Engineer: The target is a putative restriction endonuclease domain-containing protein from Gemmataceae: MSTTATPKLMTAEEFLALPEDGVERWLIRGELREKRDTDMTRRNKPHSITEARLATRLGAWLATQPEPRGEVVCGEAGFILRRDPNTTAGVDVAVITAAQADQATDTTMIEGPPILIAEVLSPHDTQEEVADRVNEYLACGTPVVWVVSTYFRTVTVHRSGAAPVALDARDTLTGDPELPGFSCPVADLFR

The starting antibody Fv, with its heavy chain (HC) and light chain (LC) each numbered sequentially, is: VH: EVQLVESGGGLVQPGGSLRLSCVASGLTGEPQAMSWVRQAPGKGLEWVSAIGRRGISTYYSDSVKGRFTISRDSSMNTLYLQMDSLRVEDTAVYFCARDSPLSQRRRRLRGLVFEYWGQGTLVTVSS VL: QSVVTQPPSVSAAPGQKVTISCSGGSFNIRVTDVSWYQQLPGTAPKLLIYDNSNRPSGIPDRFSGSKSGTSATLDITGLQTGDEADYYCGTWDYRLKAYVFGGGTKLTVL

Modelled complex:
Amino acid sequence: MSTTATPKLMTAEEFLALPEDGVERWLIRGELREKRDTDMTRRNKPHSITEARLATRLGAWLATQPEPRGEVVCGEAGFILRRDPNTTAGVDVAVITAAQADQATDTTMIEGPPILIAEVLSPHDTQEEVADRVNEYLACGTPVVWVVSTYFRTVTVHRSGAAPVALDARDTLTGDPELPGFSCPVADLFR
Amino acid sequence: EVQLVESGGGLVQPGGSLRLSCVASGLTGEPQAMSWVRQAPGKGLEWVSAIGRRGISTYYSDSVKGRFTISRDSSMNTLYLQMDSLRVEDTAVYFCARDSPLSQRRRRLRGLVFEYWGQGTLVTVSS
Amino acid sequence: QSVVTQPPSVSAAPGQKVTISCSGGSFNIRVTDVSWYQQLPGTAPKLLIYDNSNRPSGIPDRFSGSKSGTSATLDITGLQTGDEADYYCGTWDYRLKAYVFGGGTKLTVL
């Protein structure tokens, strides 16, 4: 007769109370994950350039939106995507609502799922890890996720309940309906 | 010098309404979150409501939800509290308080930090 | 009953030390920084301590704060008659989505 050990689930509050000791940590459905210094993601030049270009395009688009408008966040921006069970994430680029940007309590983490998460792939990302992250982001309530490949120069658009849409250098990335009027030629992200 | 000045208090009957204002002056830098905090005669401090620096996110104590509305002027440093369906237990001095960006900790949840306070305005709810 | 509790009063002679406790729970003090406020009779509150242990400019170092687990503490040393006041701890509660003050502690200096 076998018994399966039940993982101890961690609340977001317990997670935020952990000591600052240089170990990168996050929660997936209440389970603590850790990454050591030697395992930390390193940014390379294509990743950094593409991330900056995307954030700039989203920022320019936001400046055209009526008030109240949201914000673009980047640089491993921290989120508490969902509570009970708790999922936290650091993301490359996201678009958050004006209400999320206006949270009265300043924290190291933004509460709730963003409108958009864009993940720029790095050499250390496996296909399985990326698929798991995308599925979790959608399950937590982010309506659209962009996966940006600097190697293939593509953007794949993921939405819950829909087949992913792959875009290449001849295509235009659009934000409708979630980001009304956002438009960016895919080639512009990689030039 | 930062100064917060409340106004709009007075005597009102149960079920009535009042609108409080708090005018901030001497401010530098970016807008900050603001709160209303009240103190009934002879009692302790009770946080009532808060609003984010942009005037979008609002928070209310359970004792006032559905009756009070916090707002702020988008172009001025003026905070408002619309108080409807007033009850005798709402009788208190109402203070305006302003959050401060003093905290710099990265991984801790920073609560509100009320660095600046007004002198308060008295609201009396009595028949 | 306050979500966060303080003793209703403390007293000591001039020059002595007092300790004021602030007890909360997992959704407030354990995970959120604590501030302390002094309210002299007839006046508005004044910030004494933020981020558990930091003093804003102008607050003398005989006021100190600390936090452990679900409890926070304000220590006042070298008591002066001018320290006679009500003292409140305050923190954010993430379950309630509300700021909570303790019930207050009246300090009497002999």
């Amino acid at each position: 007769m076998s018994t399966t050990a039940t993982p101890k689930l961690m609340t977001a509050e317990e997670f935020l109370a952990l000591p600052e000791d240089g170990v990168e940590r996050w929660l997936i459905r209440g389970e603590l994950r850790e990454k050591r210094d030697t395992d930390m993601t390193r940014r390379n030049k294509p990743h950094s350039i593409t991330e900056a270009r995307l954030a700039t395009r989203l920022g320019a688009w936001l400046a055209t939106q009526p008030e109240p408008r949201g914000e673009v966040v980047c640089g491993e921006a921290g989120f508490i995507l969902r509570r009970d069970p708790n999922t936290t994430a650091g993301v490359d680029v996201a678009v958050i609502t004006a209400a999320q940007a206006d949270q009265a309590t300043d924290t190291t983490m933004i509460e709730g799922p963003p409108i958009l998460i864009a993940e720029v792939l790095s050499p250390h990302d496996t296909q399985e890890e990326v698929a798991d992250r995308v599925n979790e982001y959608l399950a937590c309530g982010t309506p659209v996720v962009w996966v940006v490949s600097t190697y293939f120069r593509t953007v794949t658009v993921h939405r819950s309940g829909a087949a992913p849409v792959a875009l290449d250098a001849r295509d235009t990335l659009t934000g409708d309906p979630e980001l009304p009027g956002f438009s960016c030629p895919v080639a512009d992200l990689f030039r | 010098e930062v100064q917060l000045v409340e106004s709009g208090g007075g005597l009102v009957q149960p079920g009535g309404s009042l609108r409080l204002s708090c005018v901030a002056s001497g401010l530098t830098g970016e807008p900050q979150a603001m709160s209303w905090v009240r103190q009934a005669p002879g009692k302790g401090l009770e946080w009532v409501s808060a609003i984010g620096r942009r005037g979008i996110s609002t928070y209310y104590s359970d004792s006032v939800k559905g009756r009070f509305t916090i707002s702020r002027d988008s172009s001025m440093n003026t905070l408002y509290l619309q108080m409807d369906s007033l009850r005798v237990e709402d009788t208190a001095v109402y203070f305006c308080a302003r959050d401060s960006p003093l905290s710099q900790r990265r991984r801790r949840l920073r609560g509100l930090v009320f660095e600046y306070w007004g002198q308060g305005t008295l609201v009396t709810v009595s028949s | 009953q306050s979500v966060v509790t303080q003793p209703p009063s403390v007293s000591a002679a001039p020059g002595q030390k007092v300790t004021i406790s602030c007890s909360g729970g997992s959704f407030n003090i354990r995970v959120t920084d604590v501030s302390w406020y002094q309210q002299l009779p007839g006046t508005a509150p004044k910030l004494l301590i933020y981020d558990n242990s930091n003093r804003p400019s102008g607050i003398p170092d005989r006021f100190s704060g600390s936090k452990s687990g679900t409890s926070a503490t304000l220590d006042i040393t070298g008591l002066q008659t001018g320290d006679e006041a009500d003292y409140y701890c305050g923190t954010w509660d993430y379950r309630l989505k509300a700021y909570v003050f303790g019930g207050g502690t009246k300090l009497t200096v002999l």

Analyst: All structures and binding outcomes here are model predictions, so experiments could tell a different story.

Engineer: Take HC Q32R, in CDR-H1. The starting design has no reliable pose, so Gln32 has no contacts to describe. Does this variant bind more tightly or more loosely?

Analyst: More tightly, by prediction, and it becomes the parent sequence. HC Arg32 forms a salt bridge with Asp106 in a target loop. Pairing a positive side chain with that carboxylate probably helps anchor the antibody.

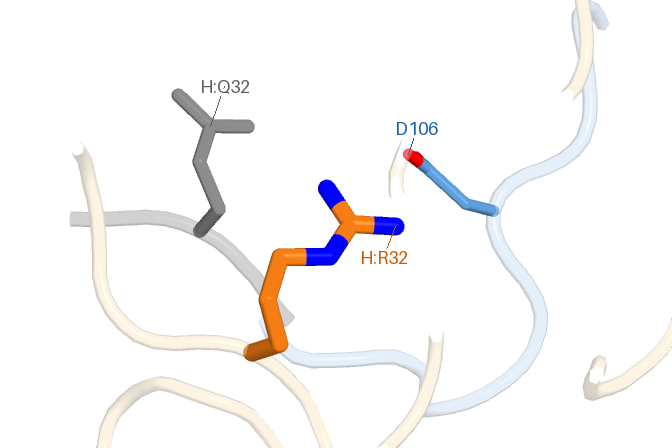
HC Q32R beside target Asp106, with the old side chain in gray, the new one in orange and target residues in blue. Throughout, dashed lines are the polar contacts of just the one model drawn; the text follows the consensus of the predictions, so the two can differ.

Engineer: Next door, HC Ala33 rests against target Ala104. Does HC A33P gain or lose affinity?

Analyst: It gains predicted affinity and is carried forward. Pro33 still rests on Ala104, and HC Leu109 now packs against target Glu13. Proline restricts the backbone, so it may steady CDR-H1 while keeping a small nonpolar contact.

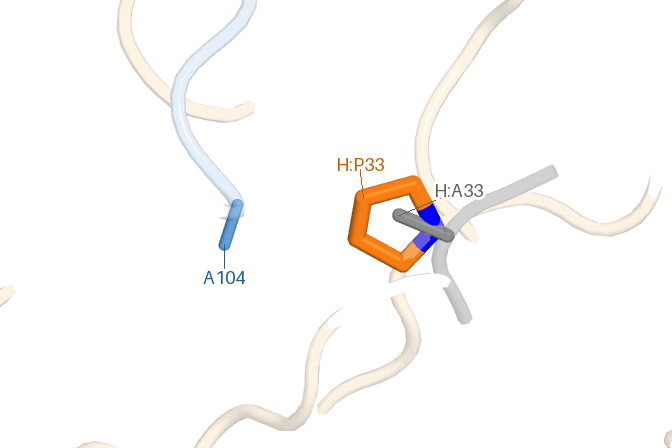
HC A33P with target Ala104.

Engineer: In CDR-H3, HC Arg108 grazes target Leu16, Asp106, Thr107 and Thr108. How does HC R108Y rank against the parent sequence?

Analyst: Below it in predicted binding, so Arg108 stays. The tyrosine only brushes Asp106. LC Phe27 gains a contact with target Thr11, but LC Tyr94 loses its hydrogen bond to target Asp84. The rigid ring may nudge the antibody's placement.

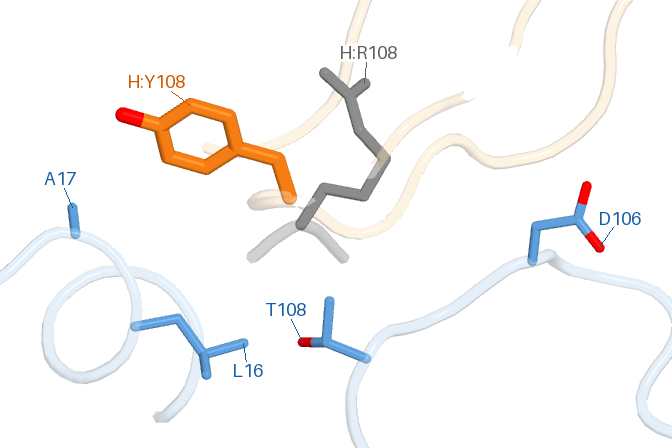
HC R108Y with target Leu16, Ala17, Asp106 and Thr108.

Engineer: HC R108N replaces the same lightly touching arginine. Would dropping it mean missing a better binder?

Analyst: No, it is predicted to bind about the same, and the parent sequence stands. Asn108 has no lasting target contact, and HC Asp99 now sits near the similarly charged target Asp106. The arginine's charge seems dispensable, which points to bulk or shape as tyrosine's problem.

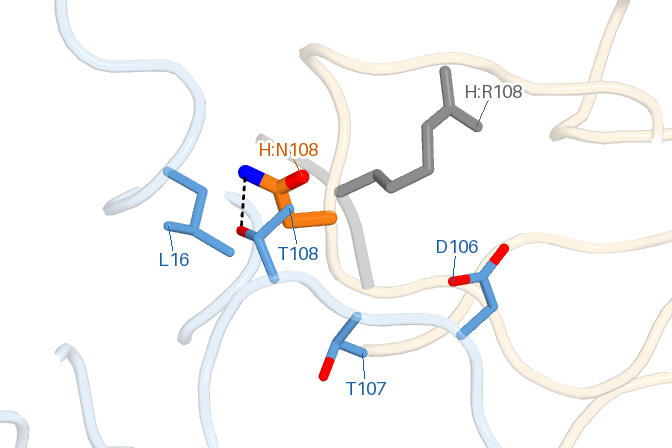
HC R108N with target Leu16, Asp106, Thr107 and Thr108.

Engineer: In CDR-H2, HC Ser57 hydrogen-bonds to the backbone of target Ala99. It also lies against target Asp102 and bonds to it through its own backbone. Would you keep HC S57V or drop it?

Analyst: Drop it; predicted binding suffers badly. Val57 packs against both of those helix residues and keeps the backbone bond, but has no hydroxyl for Ala99. HC Arg54 gains a hydrogen bond to the target Arg69 backbone, and LC Phe27 meets target Glu13. However, HC Leu109 leaves Glu13, LC Arg30 loses its salt bridge to target Glu14, and LC Tyr94 loses its bond to target Asp84. Such widespread changes suggest that the branched side chain shifts the whole pose.

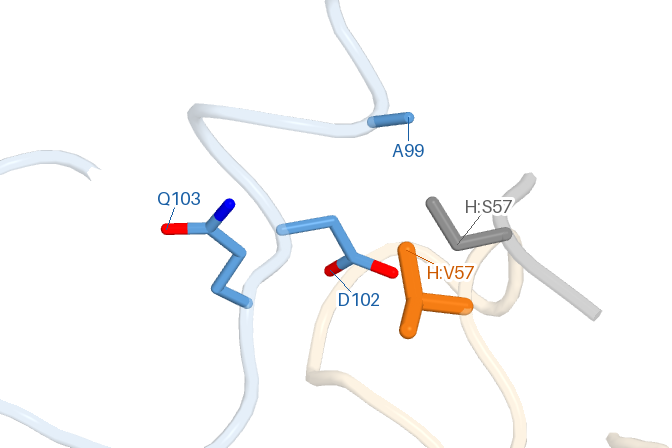
HC S57V with target Ala99, Asp102 and Gln103.

Engineer: HC Arg105, in CDR-H3, just reaches target Thr108. Is HC R105P worth pursuing?

Analyst: Not for binding, which is predicted to be essentially unchanged, so the parent sequence stays. Pro105 makes no consistent target contact. The arginine apparently contributes little, and the loop tolerates proline here.

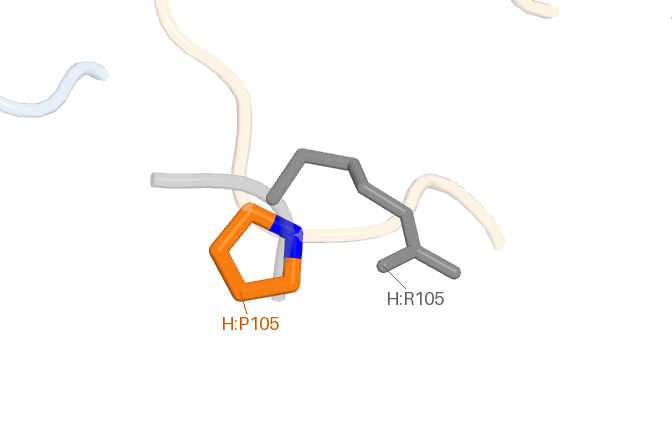
Close-up of HC R105P.

Engineer: HC Gly55, in CDR-H2, lightly touches target Asp102. Does HC G55N bind more tightly or more loosely?

Analyst: Far more loosely, the prediction says, so Gly55 stays. No dependable pose emerges, leaving no contacts to explain it. The loop may need glycine's backbone freedom, or may lack room for a side chain.

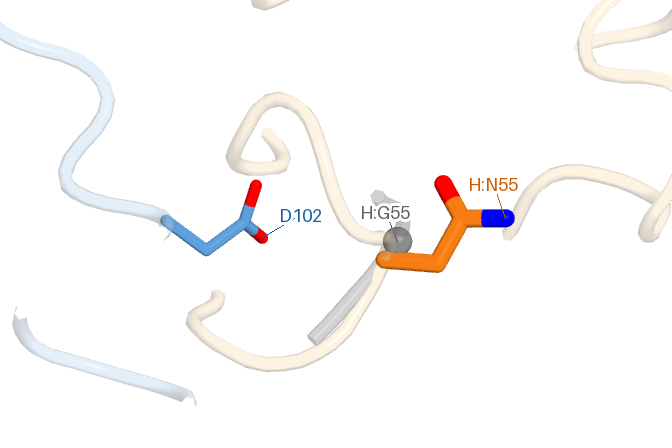
HC G55N laid onto the earlier design's pose, with target Asp102.

Engineer: Back to HC Ser57, with its bonds to target Ala99 and Asp102. Does HC S57D gain or lose affinity?

Analyst: It loses a great deal of predicted affinity and is set aside. The model cannot place this variant with confidence. A carboxylate here would plausibly crowd the helix and repel Asp102.

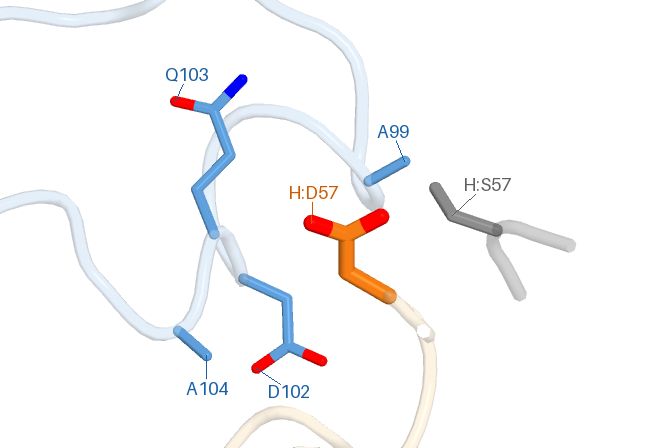
HC S57D with target Ala99, Asp102, Gln103 and Ala104.

Engineer: Now HC S57A/R105P together with LC V31A. Ser57 bonds to target Ala99 and Asp102, Arg105 skims target Thr108, and Val31, in CDR-L1, packs against target Thr11. How does this variant rank?

Analyst: Above the parent sequence in predicted binding, and all three replacements carry forward. HC Ala57 packs against Ala99 and Asp102, keeping the backbone bond. HC Pro105 has no stable contact, and LC Ala31 grazes target Glu13 and Arg83. R105P was neutral alone, but neither other replacement is isolated, so none gets the credit. Since alanine also lacks a hydroxyl, valine's trouble probably comes from size.

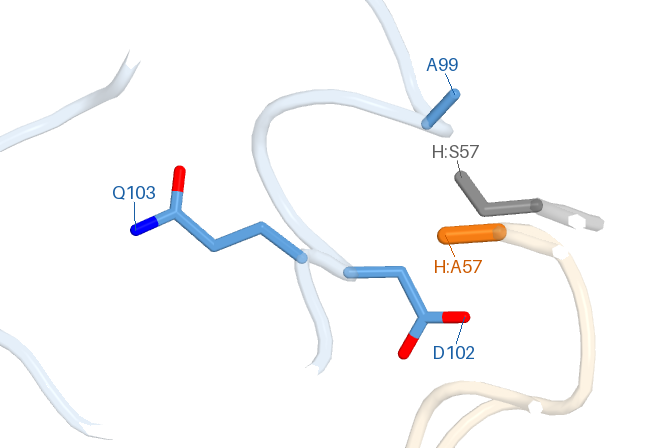
HC S57A with target Ala99, Asp102 and Gln103.

Engineer: LC Thr32, in CDR-L1, brushes target Glu13. Would dropping LC T32S mean missing a better binder?

Analyst: No, expected binding is about the same, and Thr32 stays. Ser32 has no persistent contact, so the methyl group seems unimportant. The salt bridge from HC Arg54 to target Glu71 also disappears, suggesting that it isn't essential.

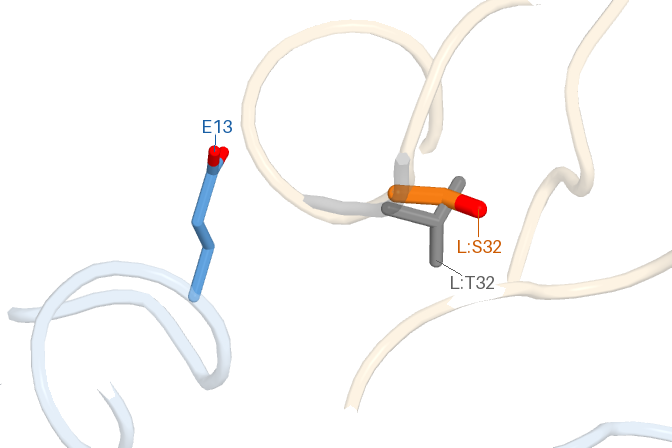
LC T32S with target Glu13.

Engineer: HC Leu102, in CDR-H3, has no regular contact with the target. Would you keep HC L102Y or drop it?

Analyst: Either way; predicted binding hardly shifts, and the parent sequence keeps leucine. Tyr102 just reaches target Asp106, probably too lightly to matter.

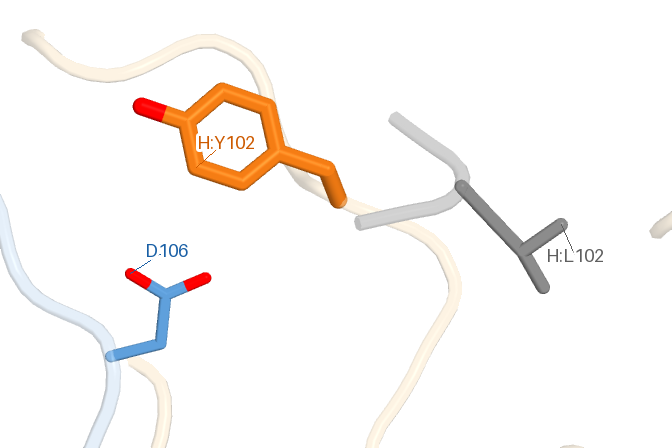
HC L102Y with target Asp106.

Engineer: Consider HC P33A/R54L/R107F. Pro33 rests on target Ala104. Arg54 forms a salt bridge with target Glu71, and both packs against and backbone-bonds to target Asp102. Arg107 lies along target Leu16 and Glu20, forming a salt bridge with the latter. Is this worth pursuing?

Analyst: No, it is predicted to bind far worse. Ala33 and Leu54 keep the Ala104 and Asp102 contacts, but both salt bridges vanish, and Phe107 only skims target Leu16 and Ala17. Removing two positive charges facing acidic residues while undoing the helpful proline could explain it, though their shares can't be separated.

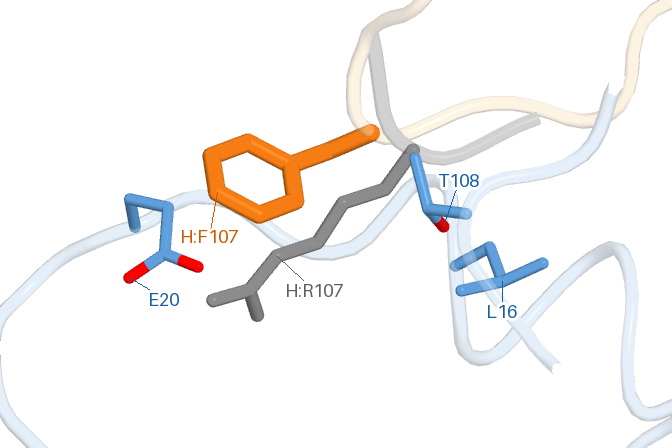
HC R107F with target Leu16, Glu20 and Thr108.

Engineer: In HC P33R/G52T/R54H, Pro33 and Arg54 start with those same contacts, while Gly52, in CDR-H2, grazes target Asp102 and Ala104. Does it bind more tightly or more loosely?

Analyst: Much more loosely in the prediction, so the parent sequence stands. There is no trustworthy pose, and no single replacement can be blamed. Larger residues at HC 33 and 52 might crowd target Ala104, while histidine at HC 54 is shorter than arginine and mostly uncharged.

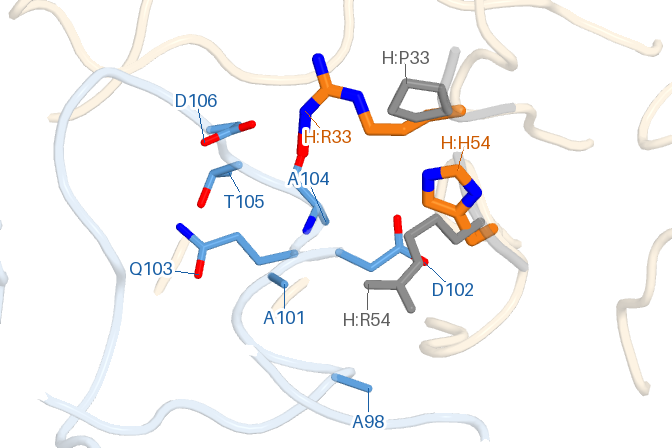
HC R54H and P33R with target Ala98, Ala101, Asp102, Gln103, Ala104, Thr105 and Asp106.

Engineer: HC Ala57 sits against target Ala99 and Asp102, with a backbone bond to the latter. Does HC A57F gain or lose affinity?

Analyst: It loses predicted affinity heavily, and Ala57 stays. No convincing pose remains. Alongside valine and aspartate, phenylalanine suggests that this spot has room for only the smallest side chains.

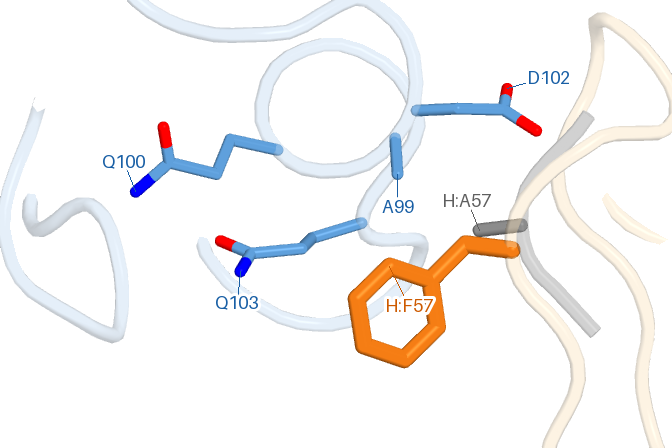
HC A57F with target Ala99, Gln100, Asp102 and Gln103.

Engineer: Which design comes out best overall?

Analyst: The one carrying HC Q32R/A33P/S57A/R105P and LC V31A. Its predicted binding is far better than the start's, though the modelled interface is only moderately certain. Its sequence is: VH: EVQLVESGGGLVQPGGSLRLSCVASGLTGEPRPMSWVRQAPGKGLEWVSAIGRRGIATYYSDSVKGRFTISRDSSMNTLYLQMDSLRVEDTAVYFCARDSPLSQPRRRLRGLVFEYWGQGTLVTVSS VL: QSVVTQPPSVSAAPGQKVTISCSGGSFNIRATDVSWYQQLPGTAPKLLIYDNSNRPSGIPDRFSGSKSGTSATLDITGLQTGDEADYYCGTWDYRLKAYVFGGGTKLTVL

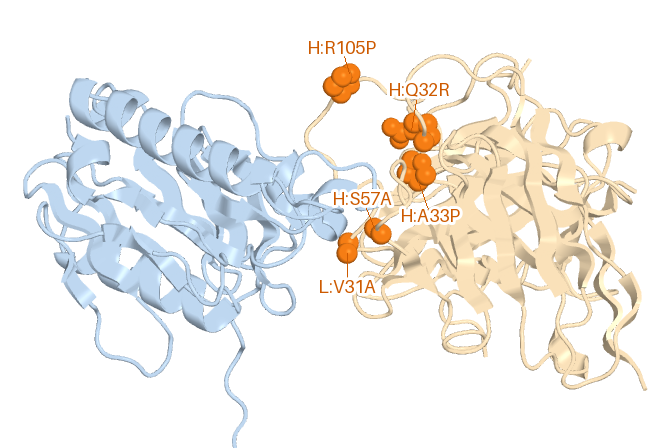
The final complex, with the target in pale blue, the binder in pale orange and side chains that differ from the start as orange spheres.

Engineer: What does this target want from a binder?

Analyst: The predictions favor a close backbone fit around target Asp102, which takes hydrogen bonds from the main chain of HC residues 53 through 57. That fit seems to need glycine at HC 55 and alanine or serine at HC 57. Nearby, HC Pro33, Tyr59 and Leu112 cover target Ala104.

They also favor positive side chains facing the target's acidic residues. HC Arg32 and Arg110 pair with target Asp106, HC Arg107 with Glu20, LC Arg30 with Glu14, LC Lys67 with Glu13 and LC Arg95 with Asp84. Of these, only Arg32 is tested alone. Nonpolar packing comes from HC Ile56 on target Pro68, Ala98 and Ala99, HC Leu109 on Ala12 and Leu16, LC Trp92 on Thr105, and LC Tyr94 on Arg83 and Asp84.

The predictions argue against bulk, branching or negative charge at HC 57, asparagine at HC 55, tyrosine at HC 108, and replacing HC Pro33 and Arg54 in the combinations tried. The modelled gains are unlikely to grow through the replacements tried at HC 102, HC 105 or LC 32 alone, where contact with the target is marginal.